The target is the polymerase nucleotidyl transferase domain-containing protein from Betaproteobacteria, possibly one domain of a longer chain.

Target sequence: MGTLDTLHSKRKEILDTAARHGARNVRVFGSVARGSDTDESDIDLLVEFEPDRSLYDLVGLQLDIESLLGRRADVVTEGSLSTYLRERVLAEAFPL

Starting binder, 89 residues: NKELKEELIKTFKSLLKMMFLKAEDKNFSPEEYKKIFKRMKEVVRKEMIEFLKEFGASKEVEDFLKELEKVEDDEELKELVEKYLEKLQ

Predicted structure:
Amino acid sequence: MGTLDTLHSKRKEILDTAARHGARNVRVFGSVARGSDTDESDIDLLVEFEPDRSLYDLVGLQLDIESLLGRRADVVTEGSLSTYLRERVLAEAFPL
Amino acid sequence: NKELKEELIKTFKSLLKMMFLKAEDKNFSPEEYKKIFKRMKEVVRKEMIEFLKEFGASKEVEDFLKELEKVEDDEELKELVEKYLEKLQ
Repeated sequence: MGTLDTLHSKRKEILDTAARHGARNVRVFGSVARGSDTDESDIDLLVEFEPDRSLYDLVGLQLDIESLLGRRADVVTEGSLSTYLRERVLAEAFPL
Repeated sequence: NKELKEELIKTFKSLLKMMFLKAEDKNFSPEEYKKIFKRMKEVVRKEMIEFLKEFGASKEVEDFLKELEKVEDDEELKELVEKYLEKLQ
């Protein structure tokens, strides 16, 4: 089962985990979105946090997703992306 | 230069705001805290490395990254960010 298939099979759990940390609009980007991922690739997620959330929520989400999937996860927001990376990421990202 | 300095000030202000604004969950076990803090340092490190990629070399960012490696808890991290923000302003 490919990485994207695994993400889709656990979609409810992933979205529930994100919601517990105040994150919504969960999208996949990076090597998984481009179809160039390996079993060792990070899972890259783009999210939107509620206004009163902190770095603790971002890190907590990363760690909980890693626990759920058994793979390293990176979580970013649109505000944390550089101008160049933002355009590339938004162009390739798609909803989970 | 002036533009670079202003962007770096914005970055440190954003980091400081995000680190401790509404940090309500303080019931971590020692093991949970250690894991969370280690990951927080990685996130801050990545943010600074991305700054260097976008804006080019900055002695302030390079010095910050060296000091970051010595930071051992979130209070020290906050103090380091405040130190650099103060130097830039």

Everything below, the structures as well as the binding outcomes, is computed from modelled complexes of target and binder; none of it was measured.

## Trial 1: Lys22 to Tyr and Lys46 to Phe

The parent, meaning the best design so far, was here the starting binder. Two edits were made together. Lys22 sits in the loop after the binder's helix 1 and made only slight contact with the target's Asp52. Lys46, in helix 2, formed a salt bridge with the target's Asp74.

The double variant was predicted to bind far worse, so the parent stayed. The model no longer placed the binder with any confidence, leaving no new contacts to read. Both edits removed a positive charge facing a target acid, which may be the cause, but the pair can't be separated here.

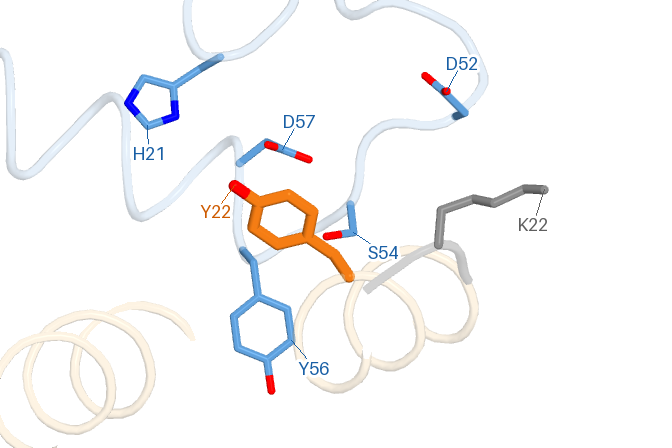
Close-up of Lys22 to Tyr, the variant laid onto the earlier design's pose, with the old side chain in gray, the new one in orange and target residues His21, Asp52, Ser54, Tyr56 and Asp57 in blue. Each close-up shows one of several predicted models, with close polar atoms joined by dashes; the text goes by what most predictions agree on, which may be fewer bonds.

## Trial 2: Lys22 to Leu

This edit took up the same loop position alone, in the same parent. Lys22 again had just its light contact with Asp52 to lose.

Even so, predicted affinity fell by a large margin, and the parent was kept. Once more the binder had no reliable placement. Leu is greasy and uncharged, so losing the positive charge near Asp52 is a plausible reason, although so slight a contact doesn't obviously account for so large a drop.

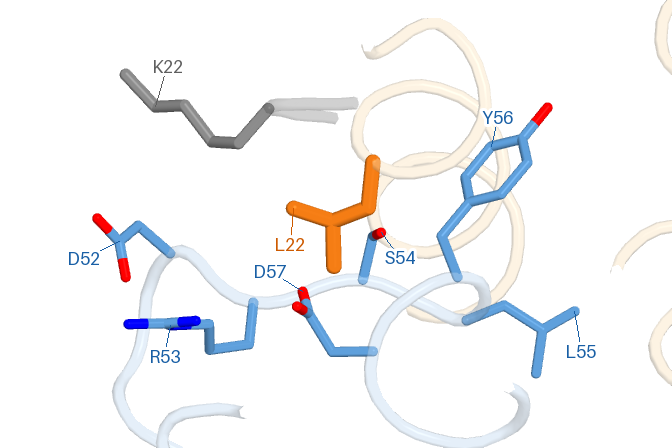
Close-up of Lys22 to Leu, the variant laid onto the earlier design's pose, with target residues Asp52, Arg53, Ser54, Leu55, Tyr56 and Asp57.

## Trial 3: Lys35 to Arg

Lys35, in helix 2, rested against Leu63 on a target helix. The edit kept the positive charge and changed the shape of the side chain.

Computed binding was essentially unchanged, and the parent stayed. Arg35 touched Leu63 only lightly, while the binder's Arg39 moved into contact with the same leucine. That substitution of one contact for another may be why little changed.

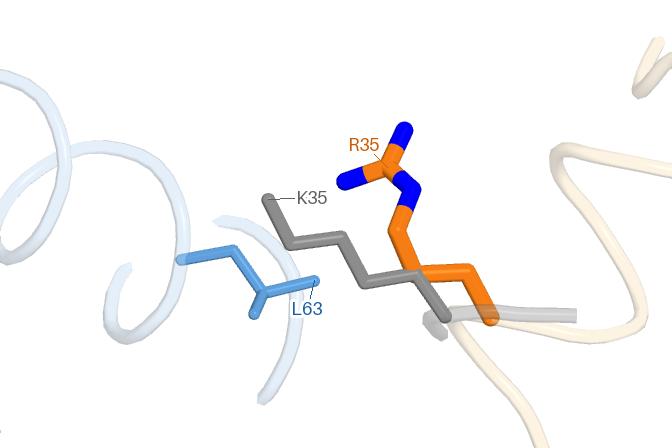
Close-up of Lys35 to Arg, with target residue Leu63.

## Trial 4: Arg39 to Lys and Glu42 to Arg

Both residues lie on helix 2. Arg39 lay against Val59 and formed a salt bridge with the target's Glu66, despite having the target's Arg72 nearby with the same charge. Glu42 formed a salt bridge with Arg72.

The variant ranked far lower than the parent, which was retained, and its interface could not be modelled with confidence. Arg42 would put a positive charge where a negative one had paired with Arg72, so repulsion is a likely contributor. The milder change at 39 was never tested alone.

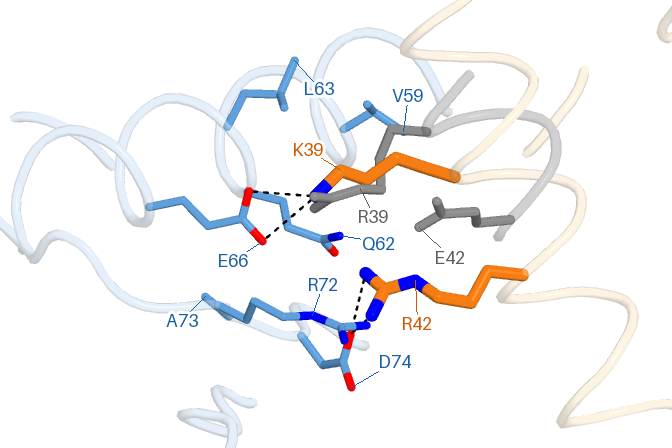
Close-up of Arg39 to Lys and Glu42 to Arg, with target residues Val59, Gln62, Leu63, Glu66, Arg72, Ala73 and Asp74.

## Trial 5: Lys35 to Phe

Position 35 came up again, still with Lys against Leu63 in the parent. This time the edit brought in a large aromatic side chain.

Predicted binding held level, and the parent stayed. Phe35 kept the contact with Leu63, and Met18, Met19 and Arg39 picked up contacts with Phe49, Leu55 and Leu63 respectively. Those extras brought no predicted benefit. With Lys, Arg and Phe all ranking alike, this position seems undemanding.

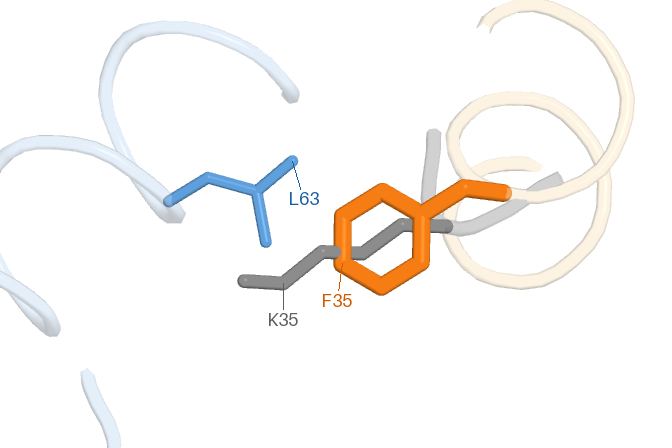
Close-up of Lys35 to Phe, with target residue Leu63.

## Trial 6: Ser14 to Tyr and Glu47 to Leu

Ser14, in helix 1, had no lasting contact with the target. Glu47, in helix 2, only brushed the target's Ser80.

The pair was predicted to bind better, and both edits were carried forward into a new parent. Tyr14 hydrogen-bonded to Thr77 and lay against Gly79 and Ser80, in the loop and the start of the helix beyond it. Leu47 now sat firmly on Ser80. Elsewhere, Glu7 gained a salt bridge with Arg86, and Lys26 settled on Tyr56. The larger side chains probably filled space that Ser14 had left open, but the gain belongs to the pair.

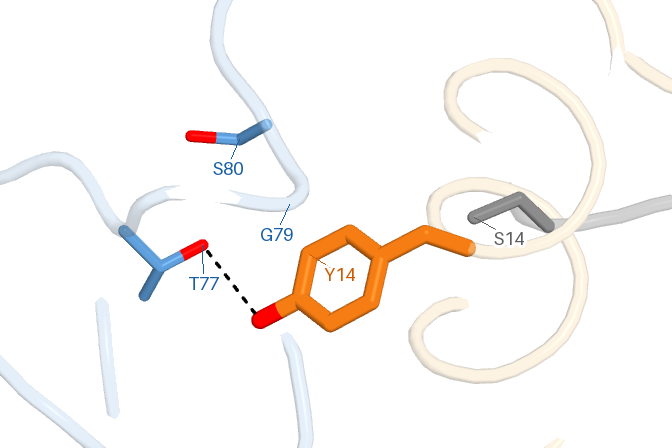
Close-up of Ser14 to Tyr, with target residues Thr77, Gly79 and Ser80.

## Trial 7: Lys26 to Tyr

In the new parent, Lys26, in the loop between helices 1 and 2, lay against Tyr56 and paired with the charge of Asp57.

The edit raised predicted affinity, and Tyr26 was carried forward. The salt bridge was gone, but Tyr26 hydrogen-bonded to both Ser54 and Asp57 and made contact with Tyr56 and Asp57. A side chain both aromatic and polar appears to suit this mix of neighbors better than a charge alone.

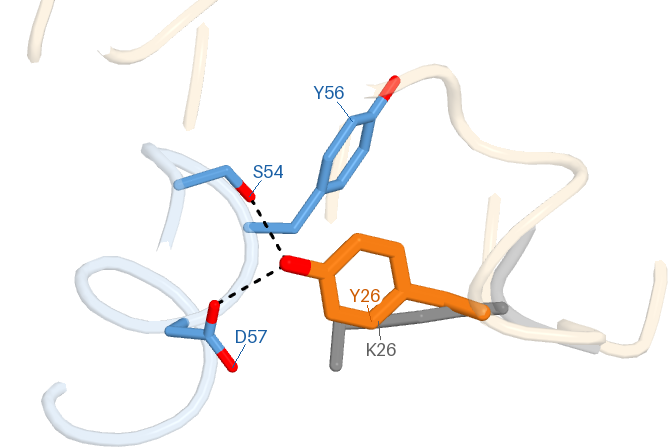
Close-up of Lys26 to Tyr, with target residues Ser54, Tyr56 and Asp57.

## Trial 8: Met18 to Ile

Met18, near the end of helix 1, contacted Ser54, Leu55 and Leu58, and its backbone hydrogen-bonded to the backbone of Leu55.

With Ile there, binding was predicted to be weaker, and the parent stayed. Ile18 kept only a slight touch on Ser54, and the backbone bond was lost. Leu4 also left Thr83, and Thr11 let go of Ser80 and Arg86. Ile is shorter than Met and branched near the backbone, so it probably reaches the two leucines less well.

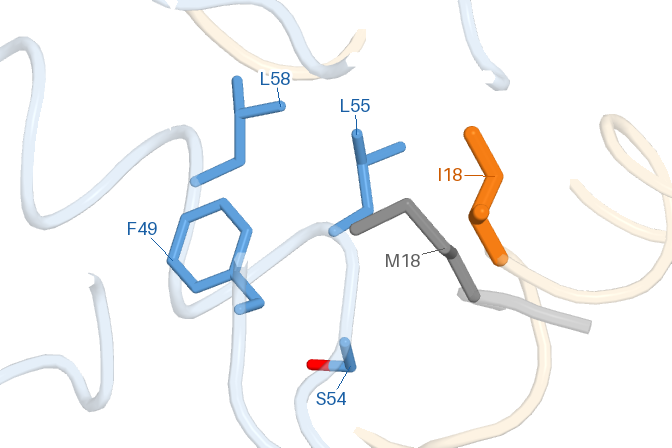
Close-up of Met18 to Ile, with target residues Phe49, Ser54, Leu55 and Leu58.

## Trial 9: Tyr14 to Arg

This edit replaced one of the side chains brought in by trial 6. Tyr14 was hydrogen-bonded to Thr77 and in contact with Gly79 and Ser80.

The variant ranked lower, and Tyr14 was kept. Arg14 held no lasting contact with the target. Glu54 gained a hydrogen bond to Thr83, but Leu4 and Thr11 lost the same contacts as in trial 8. No target acid was among the neighbors of Tyr14, so a positive charge probably had little to pair with there.

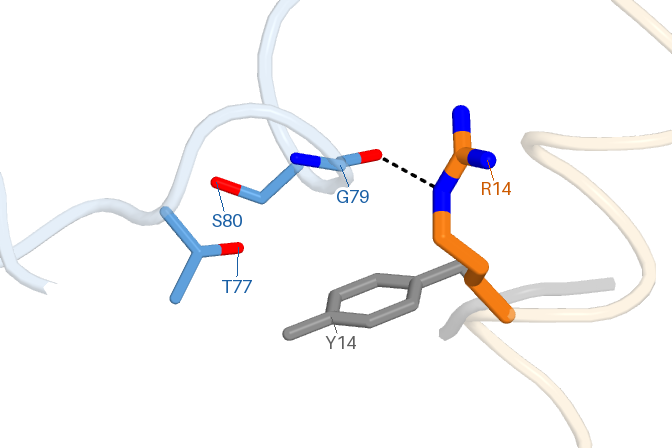
Close-up of Tyr14 to Arg, with target residues Thr77, Gly79 and Ser80.

## Trial 10: Phe28 to Ile

Phe28, in the loop leading into helix 2, lay against the target's Tyr56. The edit kept the position hydrophobic but removed the aromatic ring.

Computed binding went down sharply, and the parent stayed. Ile28 still touched Tyr56, but three contacts elsewhere vanished: Thr11 with Ser80, the Glu54 hydrogen bond to Ser82, and Asp74 with Tyr56. Aromatic rings often pair well, so Phe may simply be the better partner for Tyr56.

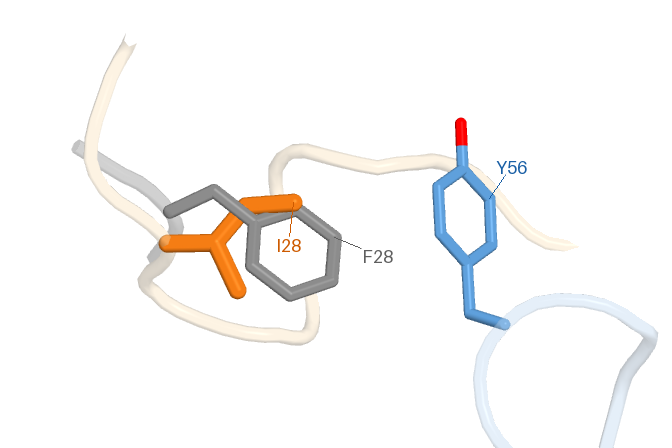
Close-up of Phe28 to Ile, with target residue Tyr56.

## Trial 11: Thr11 to Gln and Val43 to Glu

Thr11, in helix 1, touched Ser80 and hydrogen-bonded to Arg86. Val43, in helix 2, sat against Leu58 on a target helix.

Together the edits were predicted to bind far worse, and neither was kept. Gln11 stayed on Ser80 and hydrogen-bonded to its backbone, but no longer to Arg86. Glu43 lost Leu58 and ended up near Asp74, a target residue of the same charge. Leu4 and Tyr14 lost contacts too, while Met40 gained one with Val59. Repulsion at Asp74 is a reasonable suspect, though the two edits weren't separated.

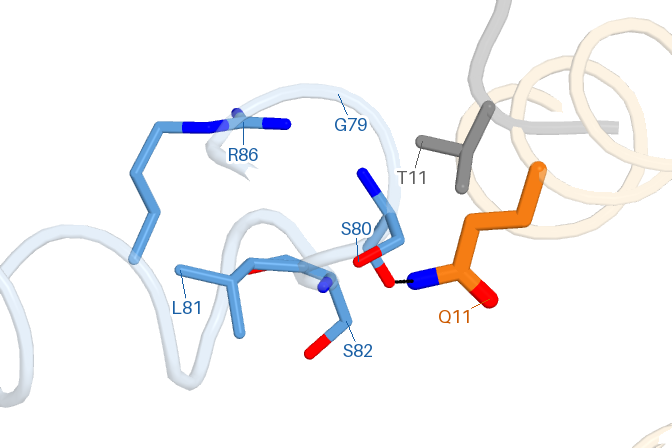
Close-up of Thr11 to Gln, with target residues Gly79, Ser80, Leu81, Ser82 and Arg86.

## Trial 12: Thr11 to Phe, Met18 to Lys, Tyr26 to Ile and Leu47 to Tyr

Four edits came at once, all at positions touching the target: Thr11 on Ser80 and Arg86, Met18 on Ser54, Leu55 and Leu58, Tyr26 on Ser54, Tyr56 and Asp57, and Leu47 on Ser80.

The predicted loss was large, and the parent stayed. Phe11 kept Ser80 but not Arg86, Lys18 kept only Ser54, Ile26 held nothing lasting, and Tyr47 shifted to a faint touch on Val76. Tyr14 lost all its contacts, outweighing small gains by Leu15 and Met40. Ile26 cannot form the side-chain hydrogen bonds Tyr26 had, one likely factor among several that can't be ranked.

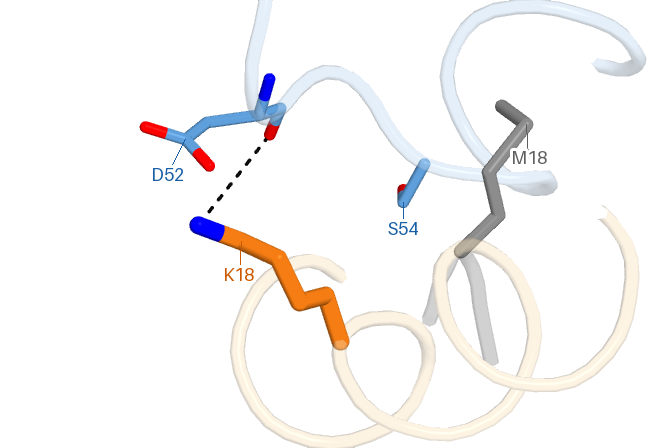
Close-up of Met18 to Lys, the old binder laid onto the new pose, with target residues Asp52 and Ser54.

## Trial 13: Glu7 to Gln and Ile36 to Gln

Glu7, in helix 1, formed a salt bridge with Arg86. Ile36, in helix 2, lay against Tyr56 and Val59.

This pair, too, ranked far below the parent, which was kept, and the model gave no trustworthy interface to inspect. Gln is neutral, so it can't replace the salt bridge at 7, and it is polar where Ile36 met a largely hydrophobic surface. Either change could have hurt.

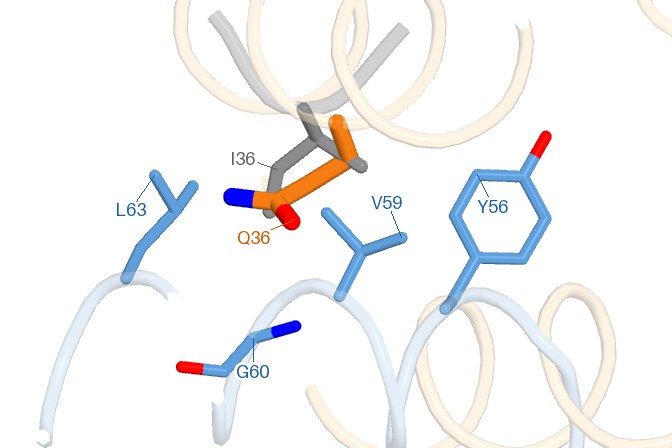
Close-up of Ile36 to Gln, the variant laid onto the earlier design's pose, with target residues Tyr56, Val59, Gly60 and Leu63.

## Trial 14: Phe55 to Leu

Phe55, toward the end of helix 2, had no lasting contact with the target.

The edit was predicted to improve binding, and Leu55 was carried forward. It made no direct contact either. The one gain was in a loop, where the backbone of Ala23 formed a hydrogen bond to Tyr56. How a change at 55 would produce that isn't explained by the contacts.

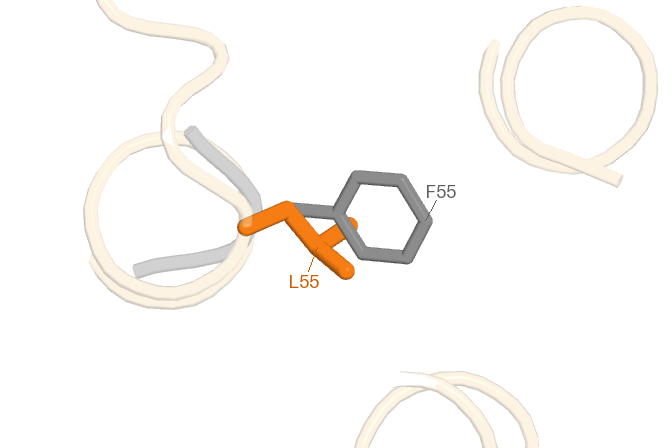
Close-up of Phe55 to Leu, where no target residue is close enough to be drawn.

## Trial 15: Tyr33 to Asn

Tyr33, in helix 2, grazed the target's Tyr56 and did little else at the interface.

Yet the variant was predicted to bind far worse, and Tyr33 was retained. Asn33 grazed Tyr56 in much the same way. The losses lay elsewhere: the Glu7 salt bridge with Arg86, Leu21 against Ser54, and the Ala23 backbone bond to Tyr56. The contacts at position 33 itself don't explain the drop.

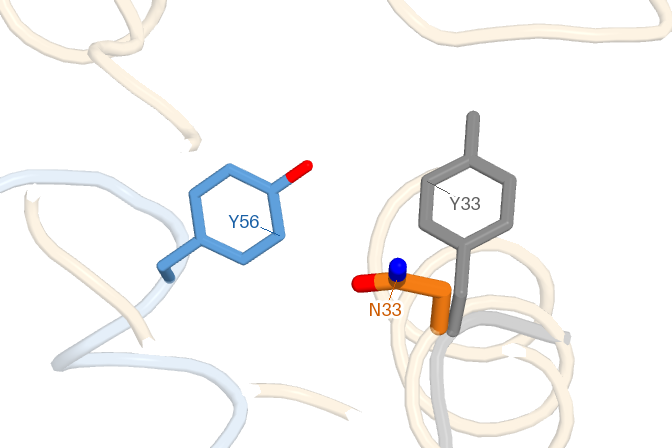
Close-up of Tyr33 to Asn, with target residue Tyr56.

## Trial 16: Glu50 to Met

Glu50, in helix 2, rested against Leu85 on a target helix. The edit exchanged a charged side chain for a hydrophobic one.

Predicted binding was weaker, and Glu50 stayed. Met50 kept Leu85 and added Ser82, so local contact actually grew. The Ala23 backbone bond to Tyr56 was lost again, which may matter, but nothing at position 50 accounts for the result.

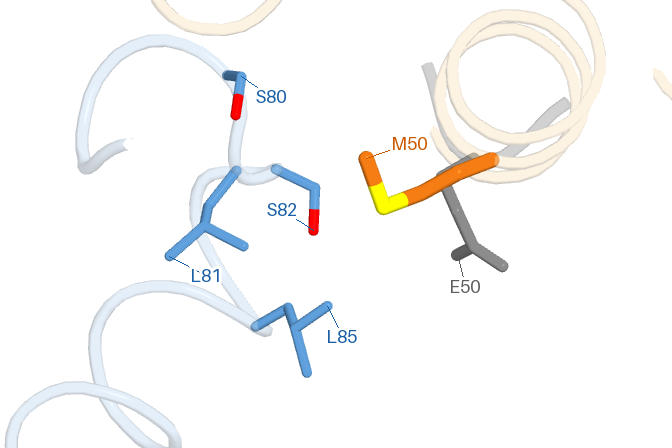
Close-up of Glu50 to Met, with target residues Ser80, Leu81, Ser82 and Leu85.

## Trial 17: Phe20 to Arg, Leu21 to Lys, Tyr33 to Asn and Glu54 to Asp

Phe20 and Leu21 sit in the loop after helix 1; the first skimmed Asp52, Arg53 and Ser54, and the second lay on Ser54. Tyr33 still grazed Tyr56. Glu54, in helix 2, touched Ser82 and hydrogen-bonded to it.

The set was predicted to bind better, and all four edits were carried forward. Arg20 and Lys21 each hydrogen-bonded to the backbone of Asp52, and Lys21 kept Ser54. Asp54 held its bond to Ser82 and added one to the backbone of Thr83. Asn33 had no lasting contact. Phe51 gained Ser80, while Tyr26, Ile36 and Arg39 each lost a contact and Lys46 came near the like-charged Arg72. Positive charge beside Asp52 probably helped. Asn33 had ranked far lower alone in this same parent, so its companions seem to have more than compensated.

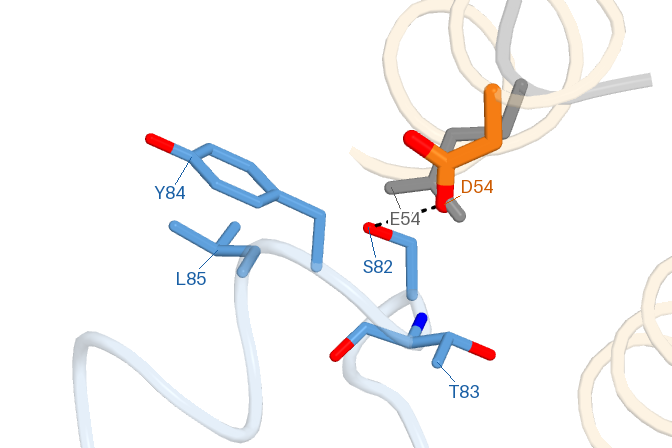
Close-up of Glu54 to Asp, with target residues Ser82, Thr83, Tyr84 and Leu85.

## The final design

The design from trial 17 was the best of the run, predicted to bind far better than the starting binder. It carries Tyr14, Arg20, Lys21, Tyr26, Asn33, Leu47, Asp54 and Leu55.

Final binder sequence: NKELKEELIKTFKYLLKMMRKKAEDYNFSPEENKKIFKRMKEVVRKLMIEFLKDLGASKEVEDFLKELEKVEDDEELKELVEKYLEKLQ

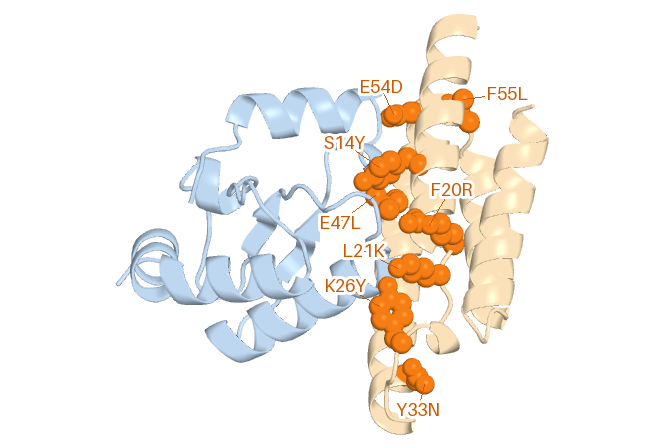
The whole final complex, with the target in pale blue, the binder in pale orange and the side chains that differ from the start as orange spheres.

## What this target wants from a binder

The predictions favor a hydrophobic and aromatic core around the target's Leu55, Tyr56 and Val59. Position 28 wants Phe, since Ile alone cost a great deal. Position 18 wants Met rather than Ile, and position 26 prefers Tyr to Lys. Ile36 is best left hydrophobic, though Gln was tried there only alongside another edit.

Around that core, charges should be matched. The models pair Glu7 with Arg86, Arg39 with Glu66, Glu42 with Arg72 and Lys46 with Asp74. Edits that disturbed these pairs ranked far lower, but always in company, so the cost of each is uncertain. Near Asp52, Lys22 should stay, as Leu alone was very damaging; Arg20 and Lys21 look favorable but arrived within a set of four.

Along Thr77 to Thr83, Tyr14 is favored over Arg, and Leu47 came in with it. Asp54 fits well, again only as part of a set. Position 35 is permissive.

What to avoid is a like charge facing Arg72 or Asp74, and judging an edit by local contact alone. Met50 gained contact and ranked lower, Leu55 touched nothing and ranked higher, and Asn33 did badly alone yet was carried along in the best design.